Nanobody design against a KANL3/Tex30 alpha/beta hydrolase-like domain

The starting design is a 124-residue nanobody that sits across a helix and a neighbouring strand of its target, a KANL3/Tex30 alpha/beta hydrolase-like domain-containing protein. CDR1, CDR2 and several framework side chains cover the helix and the loop after it, while CDR3 pairs with the strand through backbone hydrogen bonds. All structures and outcomes described here are computed predictions, and none comes from an experiment.

Target sequence: MVGGHSYGGRVASLSAAGAGTNAHGPGRAYAGLVCLSYPLHRPGAPETAVARTAHWPGIACPALLLSGTSDPFARIELLEGAMPLLPGGRLVTYPRLGHTLKPVMADALDRVAAFLAELDAAGMT

Starting design: QVQLQESGGGLVQAGGSLRLSCAASEHTFRIVAFGWFRQAPGKEREFVAAINWDDDETYYADSVKGRFTISRDNAKRTQYLQMSSLKPEDTAVYYCAATVRRERRDYYYSELYWGQGTQVTVSS

Co-folded model of the target and the binder:
Amino acid sequence: MVGGHSYGGRVASLSAAGAGTNAHGPGRAYAGLVCLSYPLHRPGAPETAVARTAHWPGIACPALLLSGTSDPFARIELLEGAMPLLPGGRLVTYPRLGHTLKPVMADALDRVAAFLAELDAAGMT
Amino acid sequence: QVQLQESGGGLVQAGGSLRLSCAASEHTFRIVAFGWFRQAPGKEREFVAAINWDDDETYYADSVKGRFTISRDNAKRTQYLQMSSLKPEDTAVYYCAATVRRERRDYYYSELYWGQGTQVTVSS
């Protein structure tokens, strides 16, 4: 199980894609990936999303992404449009929230817990 | 229940063209993106192309850039993959995909749905 908020989530997603390693090395396959407020692009530079999602097709594990629809690091239309790059991905978005998700953190963590329980029931942990 | 139906696969000569179509059968949900994947025998499924529902943003795998074009017709809830300059390496089962968003009380939830696949074979 791997994950994080913002930059930490991006680093975790790189590990999940096995960037430079395979299932026999340090980058072992994970049971799942969780990213809170994935930094899809730089604010005002939506074109940087291409580089920040280039590894997504290599993520074979289930993934849960949670984001605010007003996050300046992840324009909602671009985030939703990039989801096909992440074949095992699920996306939860919170209306009118920005990068930190603080007002909905209790609900967000409940969604993460349910996701982890689902992985556990499927024998993936 | 989202169901996706691919069509347009078949046998084609190298250098030829083929157009795949994928229609979504359910009208009560919101599609936010379309995509195509492919899987050749003995290989892992790989990403081919994706397109947003609401704007013109597209994504392509490096192996198909300049040769394949993804498009959509939102009124028909259908996406298309125009494949040109086909090579034997493009031989695979092609899978249609759609990202579907559902509204919940306090958040939106989105996930990817898959079609059954259509065979594309590119001969010498």
């Amino acid at each position: 199980m791997v994950g994080g908020h913002s930059y930490g989530g991006r680093v975790a997603s790189l590990s999940a894609a096995g960037a430079g390693t395979n299932a026999h090395g340090p980058g072992r396959a994970y049971a799942g990936l969780v990213c809170l407020s994935y930094p899809l692009h730089r604010p005002g530079a939506p074109e940087t999303a291409v580089a920040r999602t280039a590894h997504w097709p290599g993520i074979a594990c289930p993934a849960l992404l949670l984001s605010g629809t007003s996050d300046p690091f992840a324009r909602i239309e671009l985030l939703e449009g990039a989801m096909p790059l992440l074949p095992g991905g699920r996306l939860v978005t919170y209306p009118r929230l920005g990068h930190t998700l603080k007002p909905v953190m209790a609900d967000a963590l409940d969604r993460v817990a349910a996701f982890l329980a689902e992985l556990d029931a499927a024998g993936m942990t | 229940q989202v169901q996706l139906q691919e069509s347009g696969g078949g046998l084609v000569q190298a250098g030829g063209s083929l157009r795949l179509s994928c229609a979504a059968s359910e009208h009560t949900f919101r599609i936010v993106a379309f995509g195509w994947f492919r899987q050749a025998p003995g290989k892992e499924r790989e990403f081919v192309a994706a397109i947003n529902w609401d704007d013109d943003e597209t994504y392509y795998a490096d192996s198909v850039k300049g040769r394949f074009t993804i498009s959509r017709d939102n009124a028909k809830r259908t996406q298309y993959l125009q494949m040109s300059s086909l090579k034997p390496e493009d031989t695979a089962v092609y899978y249609c995909a759609a990202t579907v968003r559902r509204e919940r009380r306090d958040y939106y939830y989105s996930e990817l749905y898959w079609g059954q696949g259509t065979q594309v074979t590119v001969s010498s």

Residues are numbered sequentially along each chain, without an antibody numbering scheme. Each step applies one or more swaps to the best design so far, called the reference, and is judged against it.

Step 1. The swap p.Tyr59His changes a CDR2 tyrosine that rests against Ala82 and Leu85 on the target helix. It is predicted to be advantageous, and the variant becomes the reference. Histidine keeps the Leu85 contact and gives up Ala82. A smaller ring may fit more comfortably beside the helix, though the contacts alone do not explain the gain.

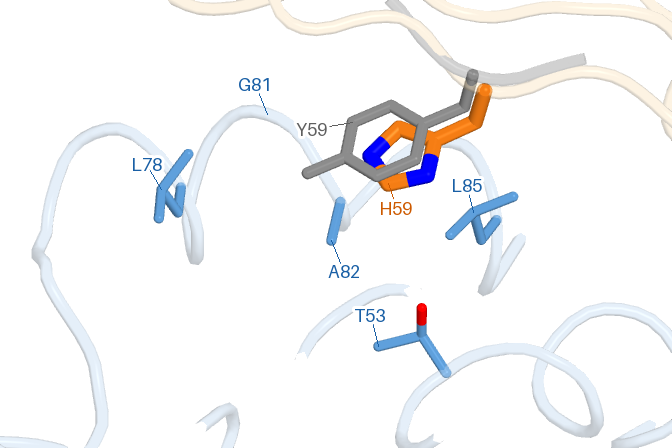
The swap p.Tyr59His, with the old side chain in gray, the new one in orange, and target residues including Ala82 and Leu85 in blue. In every panel, a dashed line is a polar contact in that particular model; a bond that most other predictions lack is treated as absent in the text.

Step 2. In CDR3, p.Ser110Asp replaces a serine that lies against target Leu91 and pairs with its backbone. The swap is predicted to be severely damaging, so the reference stands. The binder can no longer be placed reliably on the target. A negative charge is probably hard to accommodate beside the paired strands, especially with target Glu80 nearby.

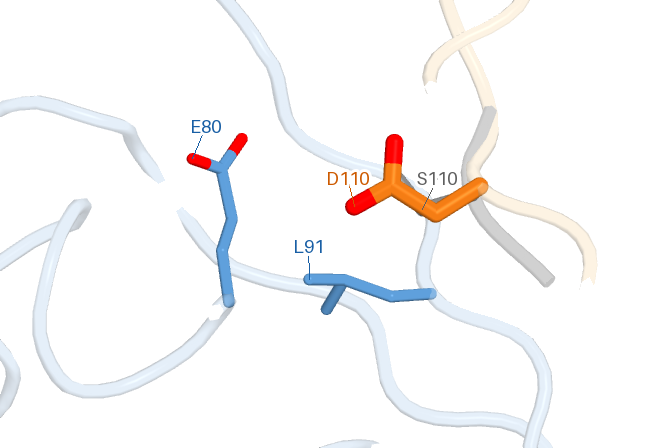
The p.Ser110Asp variant laid onto the reference pose, with target Glu80 and Leu91.

Step 3. The swap p.Leu112Tyr alters a CDR3 leucine that sits against target Pro84 and Pro87. It is predicted to be strongly damaging and is dropped. The tyrosine touches target Met83 and Pro84 and hydrogen bonds to the backbone of Leu86, Pro87 and Gly89, but the whole binder shifts. Binder Glu57 gains a salt bridge to target Arg75, while binder Ala33 leaves target Gly81 and Pro84, and binder Phe37 leaves Pro87. The larger ring seems to win its new bonds at the expense of the original fit.

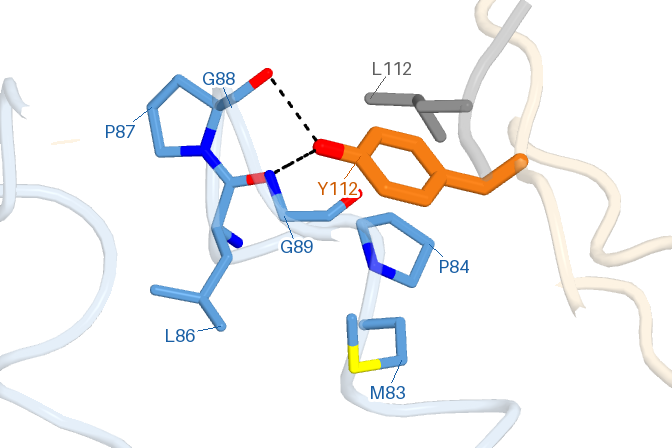
The swap p.Leu112Tyr among target Met83, Pro84, Leu86, Pro87 and Gly89.

Step 4. The pair p.Asn52Asp/p.Tyr108Glu changes CDR2 and CDR3 together. Binder Asn52 touches target Gly81 and hydrogen bonds to the backbone of Glu77, while binder Tyr108 leans on target Pro95 and pairs with the backbone of Thr93. The combination is predicted to be highly damaging and is not kept. No dependable binding pose emerges. Added negative charge near the acidic helix or loss of the aromatic ring could be responsible, and this step cannot separate the two swaps.

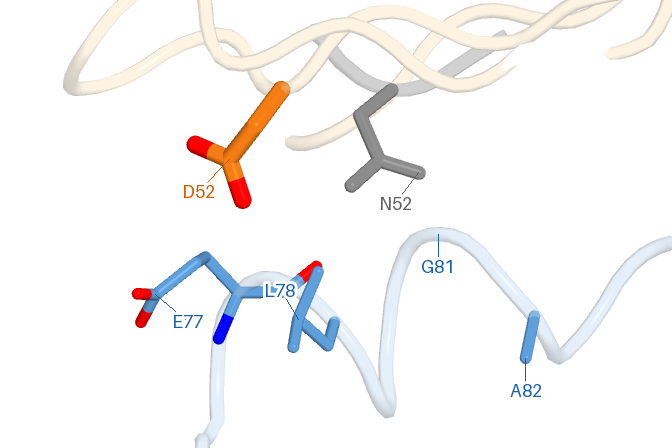
The p.Asn52Asp swap beside target Glu77, Leu78, Gly81 and Ala82.

Step 5. With p.Ser110Thr, the CDR3 serine paired with target Leu91 acquires a methyl group. This is predicted to be advantageous and is carried forward. Threonine preserves the pairing and packing and adds a hydrogen bond to the Leu91 backbone. Binder Tyr109 moves from target Arg90 to Val92, while binder Thr99 and Leu112 lose touch with target Met83 and Pro84, respectively. Threonine plausibly helps by combining a hydroxyl with a branched shape that favors a strand.

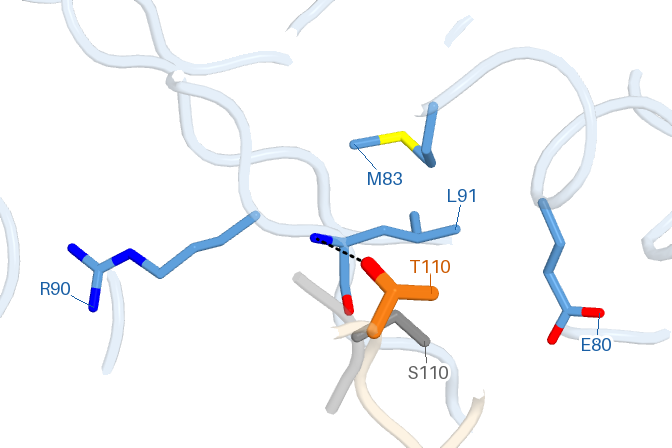
The swap p.Ser110Thr with target Glu80, Met83, Arg90 and Leu91.

Step 6. In CDR1, p.Ala33Thr replaces an alanine that meets target Gly81 and Pro84. The prediction is that it is severely damaging, and alanine stays. The variant has no convincing placement on the target. Glycine lets a partner approach a helix very closely, so there is probably no room here for a branched side chain.

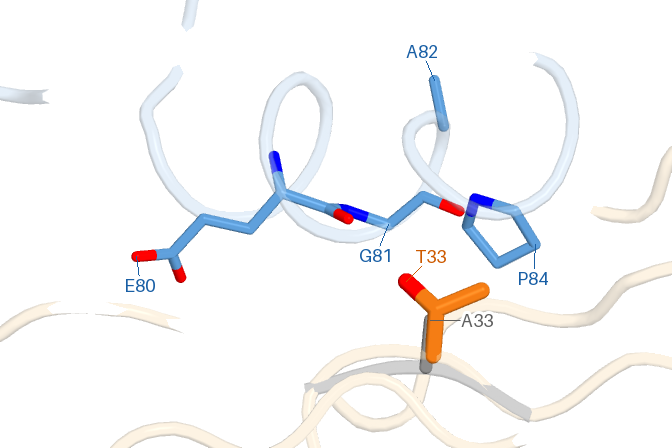
The p.Ala33Thr variant laid onto the reference pose, with target Glu80, Gly81, Ala82 and Pro84.

Step 7. The pair p.Val32Ala/p.Thr99Ala shortens a CDR1 valine touching target Glu80 and a CDR3 threonine touching target Pro84. Together the swaps are predicted to be advantageous, and both enter the reference. Each alanine keeps its predecessor's partner. Binder Tyr109 regains target Arg90 and binder Leu112 regains Pro84, although the extra hydrogen bond from binder Thr110 disappears. Smaller side chains may let the surfaces settle together, but neither swap can be credited alone.

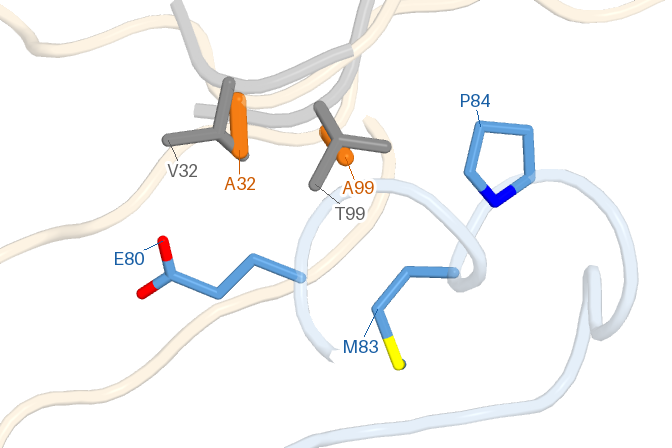
The swaps p.Val32Ala/p.Thr99Ala with target Glu80, Met83 and Pro84.

Step 8. The swap p.Tyr109Glu replaces a CDR3 ring lying over target Arg90 and Val92. It is predicted to be tolerated, with no real change, and the reference is retained. Glutamate forms a salt bridge with Arg90 but loses Val92, and binder Thr110 picks up a hydrogen bond to target Glu80. The polar gains may roughly offset the lost hydrophobic contact.

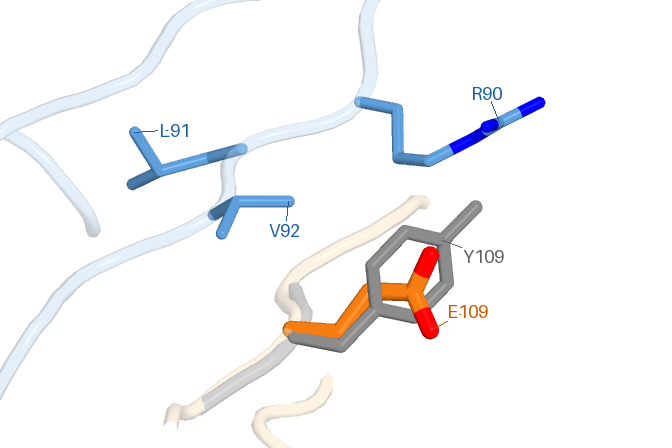
The swap p.Tyr109Glu beside target Arg90, Leu91 and Val92.

Step 9. In CDR3, p.Asp106Gly removes a side chain from a residue that only grazes target Tyr94 and Pro95. Predicted to be tolerated but neutral, the swap is not adopted. Glycine has the same marginal contact, which suggests that the aspartate contributes little to the interface.

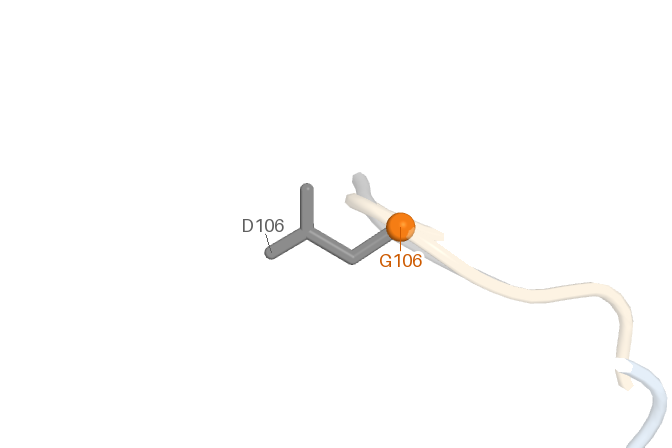
The swap p.Asp106Gly, with no target residue near enough to be drawn.

Step 10. The swap p.Tyr107Gln changes a CDR3 tyrosine that nestles against target Val92, Tyr94 and Arg111 and hydrogen bonds to that arginine. It is predicted to be strongly damaging, so tyrosine remains. Glutamine reaches the same residues but lacks the hydrogen bond. Packing also changes elsewhere: binder Thr110 gains target Met83, for example, while binder Phe47, Arg101 and Tyr108 lose their packing against target Pro84, Glu80 and Thr69, respectively. A flexible amide probably anchors this part of CDR3 less well than a hydrogen-bonding ring.

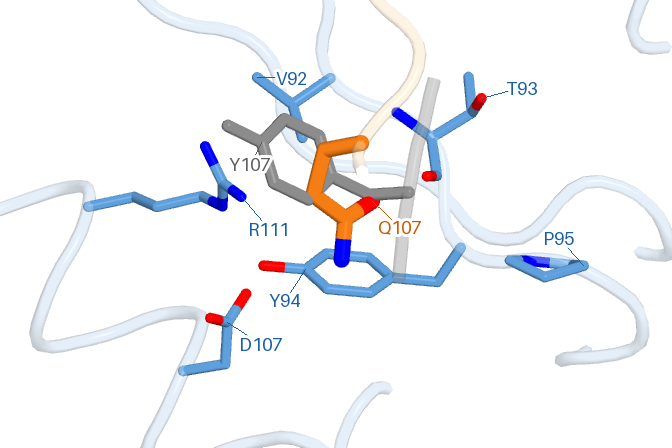
The swap p.Tyr107Gln with target residues including Val92, Tyr94 and Arg111.

Step 11. In CDR2, p.Glu57Ile replaces a glutamate that just brushes target Val50. The swap is predicted to be tolerated, level with the reference, and is left out. Isoleucine makes a hydrophobic contact with target Leu78, and binder Thr110 hydrogen bonds to target Glu80. The new packing may be too peripheral to matter.

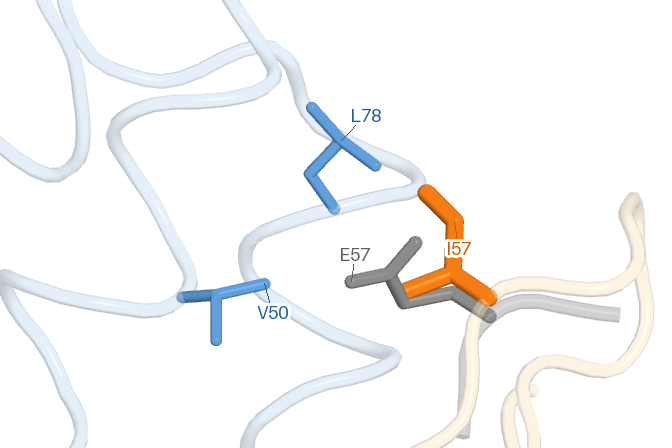
The swap p.Glu57Ile with target Val50 and Leu78.

Step 12. Here p.Asn52Asp is made alone, at a CDR2 asparagine that rests on target Gly81. It is predicted to be damaging, and asparagine is retained. Aspartate makes only glancing contact with target Glu77 and Gly81, although binder Thr110 again gains a hydrogen bond to target Glu80. Repulsion from the helix's glutamates is a likely cause. This swap may therefore explain part of the larger loss in step 4, though the reference has since changed.

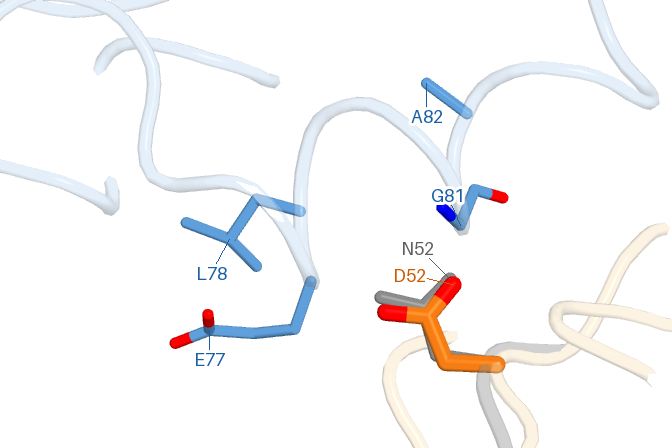
The swap p.Asn52Asp facing target Glu77, Leu78, Gly81 and Ala82.

Step 13. The swap p.Arg30Lys exchanges basic residues at a CDR1 position with no lasting contact to the target. It is predicted to be tolerated, making little difference, and the reference holds. Lysine finds no stable partner either, consistent with a position outside the interface.

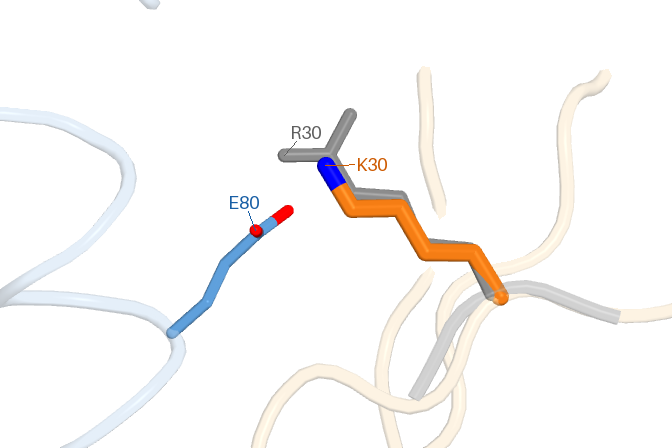
The swap p.Arg30Lys, shown with target Glu80.

Step 14. With p.Thr110Val, a methyl replaces the hydroxyl of the CDR3 threonine that touches and pairs with target Leu91. This is predicted to be highly damaging, and threonine stays. Valine keeps the backbone pairing and also contacts target Glu80 and Met83. Its neighbours rearrange: binder Tyr108 leaves target Pro95 and gains hydrogen bonds to Glu80 and Thr93, and binder Tyr109 loses target Arg90. Since valine and threonine are so alike in shape, the hydroxyl appears to matter, probably because it suits the polar backbone and glutamate nearby.

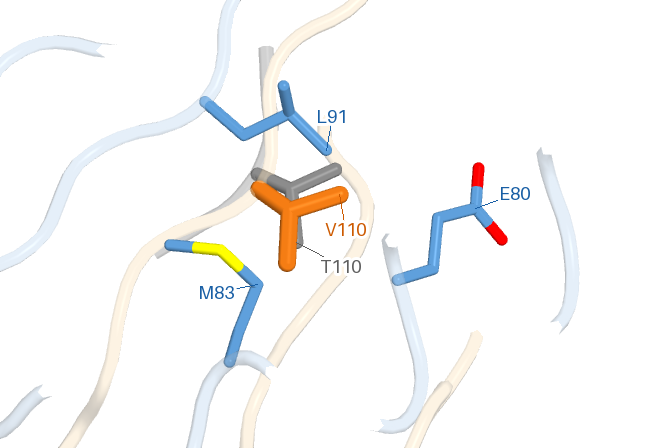
The swap p.Thr110Val with target Glu80, Met83 and Leu91.

Step 15. In CDR1, p.Phe34Trp enlarges an aromatic residue that scarcely reaches target Pro84. It is predicted to be tolerated without benefit and is not carried forward. Tryptophan is just as marginal to the interface, probably because this side chain points into the nanobody's own core.

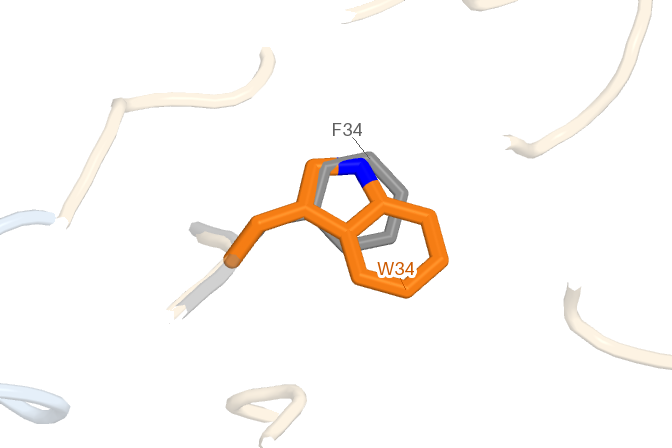
The swap p.Phe34Trp, with no target residue within drawing distance.

Step 16. The swap p.Tyr107His returns to the CDR3 tyrosine that contacts target Val92 and Tyr94 and both touches and hydrogen bonds to target Arg111. Histidine is predicted to be tolerated, about equal to tyrosine, so the reference is unchanged. All those interactions survive, and binder Thr110 adds a hydrogen bond to target Glu80. Set beside the glutamine result, this suggests that the site wants a flat ring able to hydrogen bond.

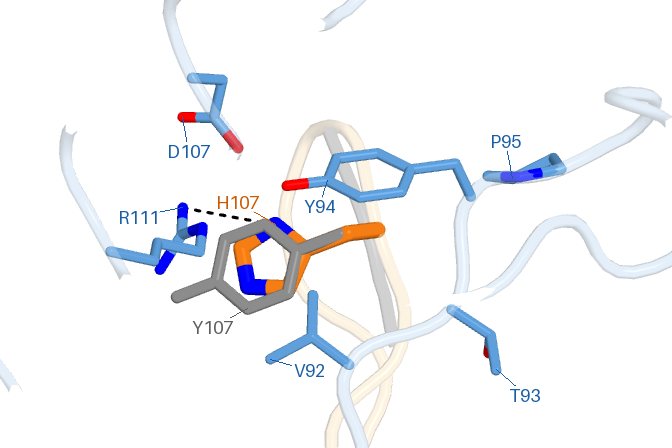
The swap p.Tyr107His with target residues including Val92, Tyr94 and Arg111.

Step 17. The pair p.Asp106Gly/p.Glu111Arg changes acidic CDR3 residues, the first skimming target Tyr94 and Pro95 and the second target Gly89 and Arg90. The combination is predicted to be tolerated, with no clear effect, and is not adopted. Both new residues remain at the fringe of the interface, which may be why a sizeable change in charge matters so little.

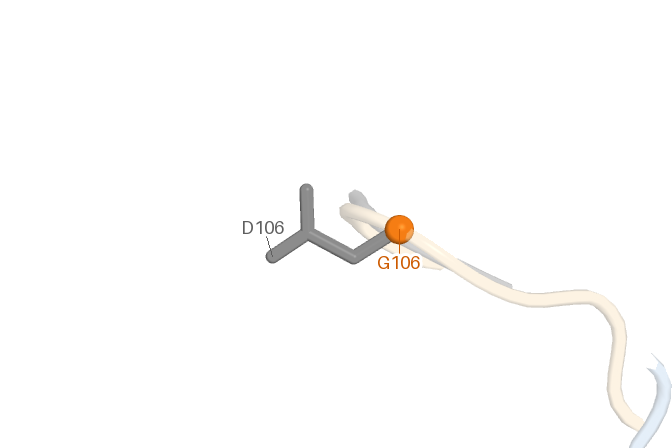
The p.Asp106Gly swap, with no target residue close enough to appear.

The best design overall is the reference set in step 7, carrying p.Val32Ala/p.Tyr59His/p.Thr99Ala/p.Ser110Thr. It is predicted to be far better than the starting design, and its interface is modelled with confidence.

Final design: QVQLQESGGGLVQAGGSLRLSCAASEHTFRIAAFGWFRQAPGKEREFVAAINWDDDETHYADSVKGRFTISRDNAKRTQYLQMSSLKPEDTAVYYCAAAVRRERRDYYYTELYWGQGTQVTVSS

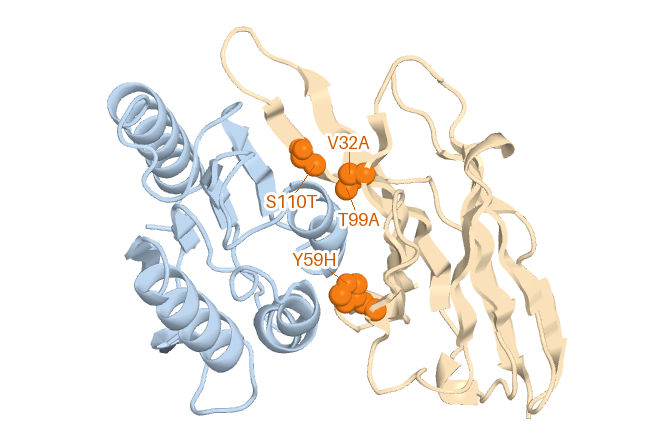
The final complex, with the target in pale blue, the binder in pale orange, and side chains that differ from the start as orange spheres.

Along the target strand, the predictions favor a CDR3 that pairs backbone to backbone, binder Tyr108 with target Thr93 and binder Thr110 with target Leu91. Binder position 110 does best with a small hydroxyl-bearing side chain, threonine ahead of serine. Position 107 calls for a hydrogen-bonding ring, tyrosine or histidine, against target Val92, Tyr94 and Arg111, while position 109 accepts tyrosine or glutamate beside target Arg90.

Over the helix, they favor a low-profile binder surface: alanine at 33, alanines at 32 and 99 (tested only together), neutral asparagine at 52 and histidine at 59. Binder Phe37, Phe47, Leu112 and Trp114 form a hydrophobic cover over target Pro84, Leu85 and Pro87, and binder Arg101 makes a salt bridge with target Glu80, though of these only Leu112 is varied. The predictions argue against aspartate at binder positions 52 and 110, valine at 110, glutamine at 107, and the added bulk of threonine at 33 or tyrosine at 112. The swaps tried at binder positions 30, 34, 57, 106 and 111 make little predicted difference.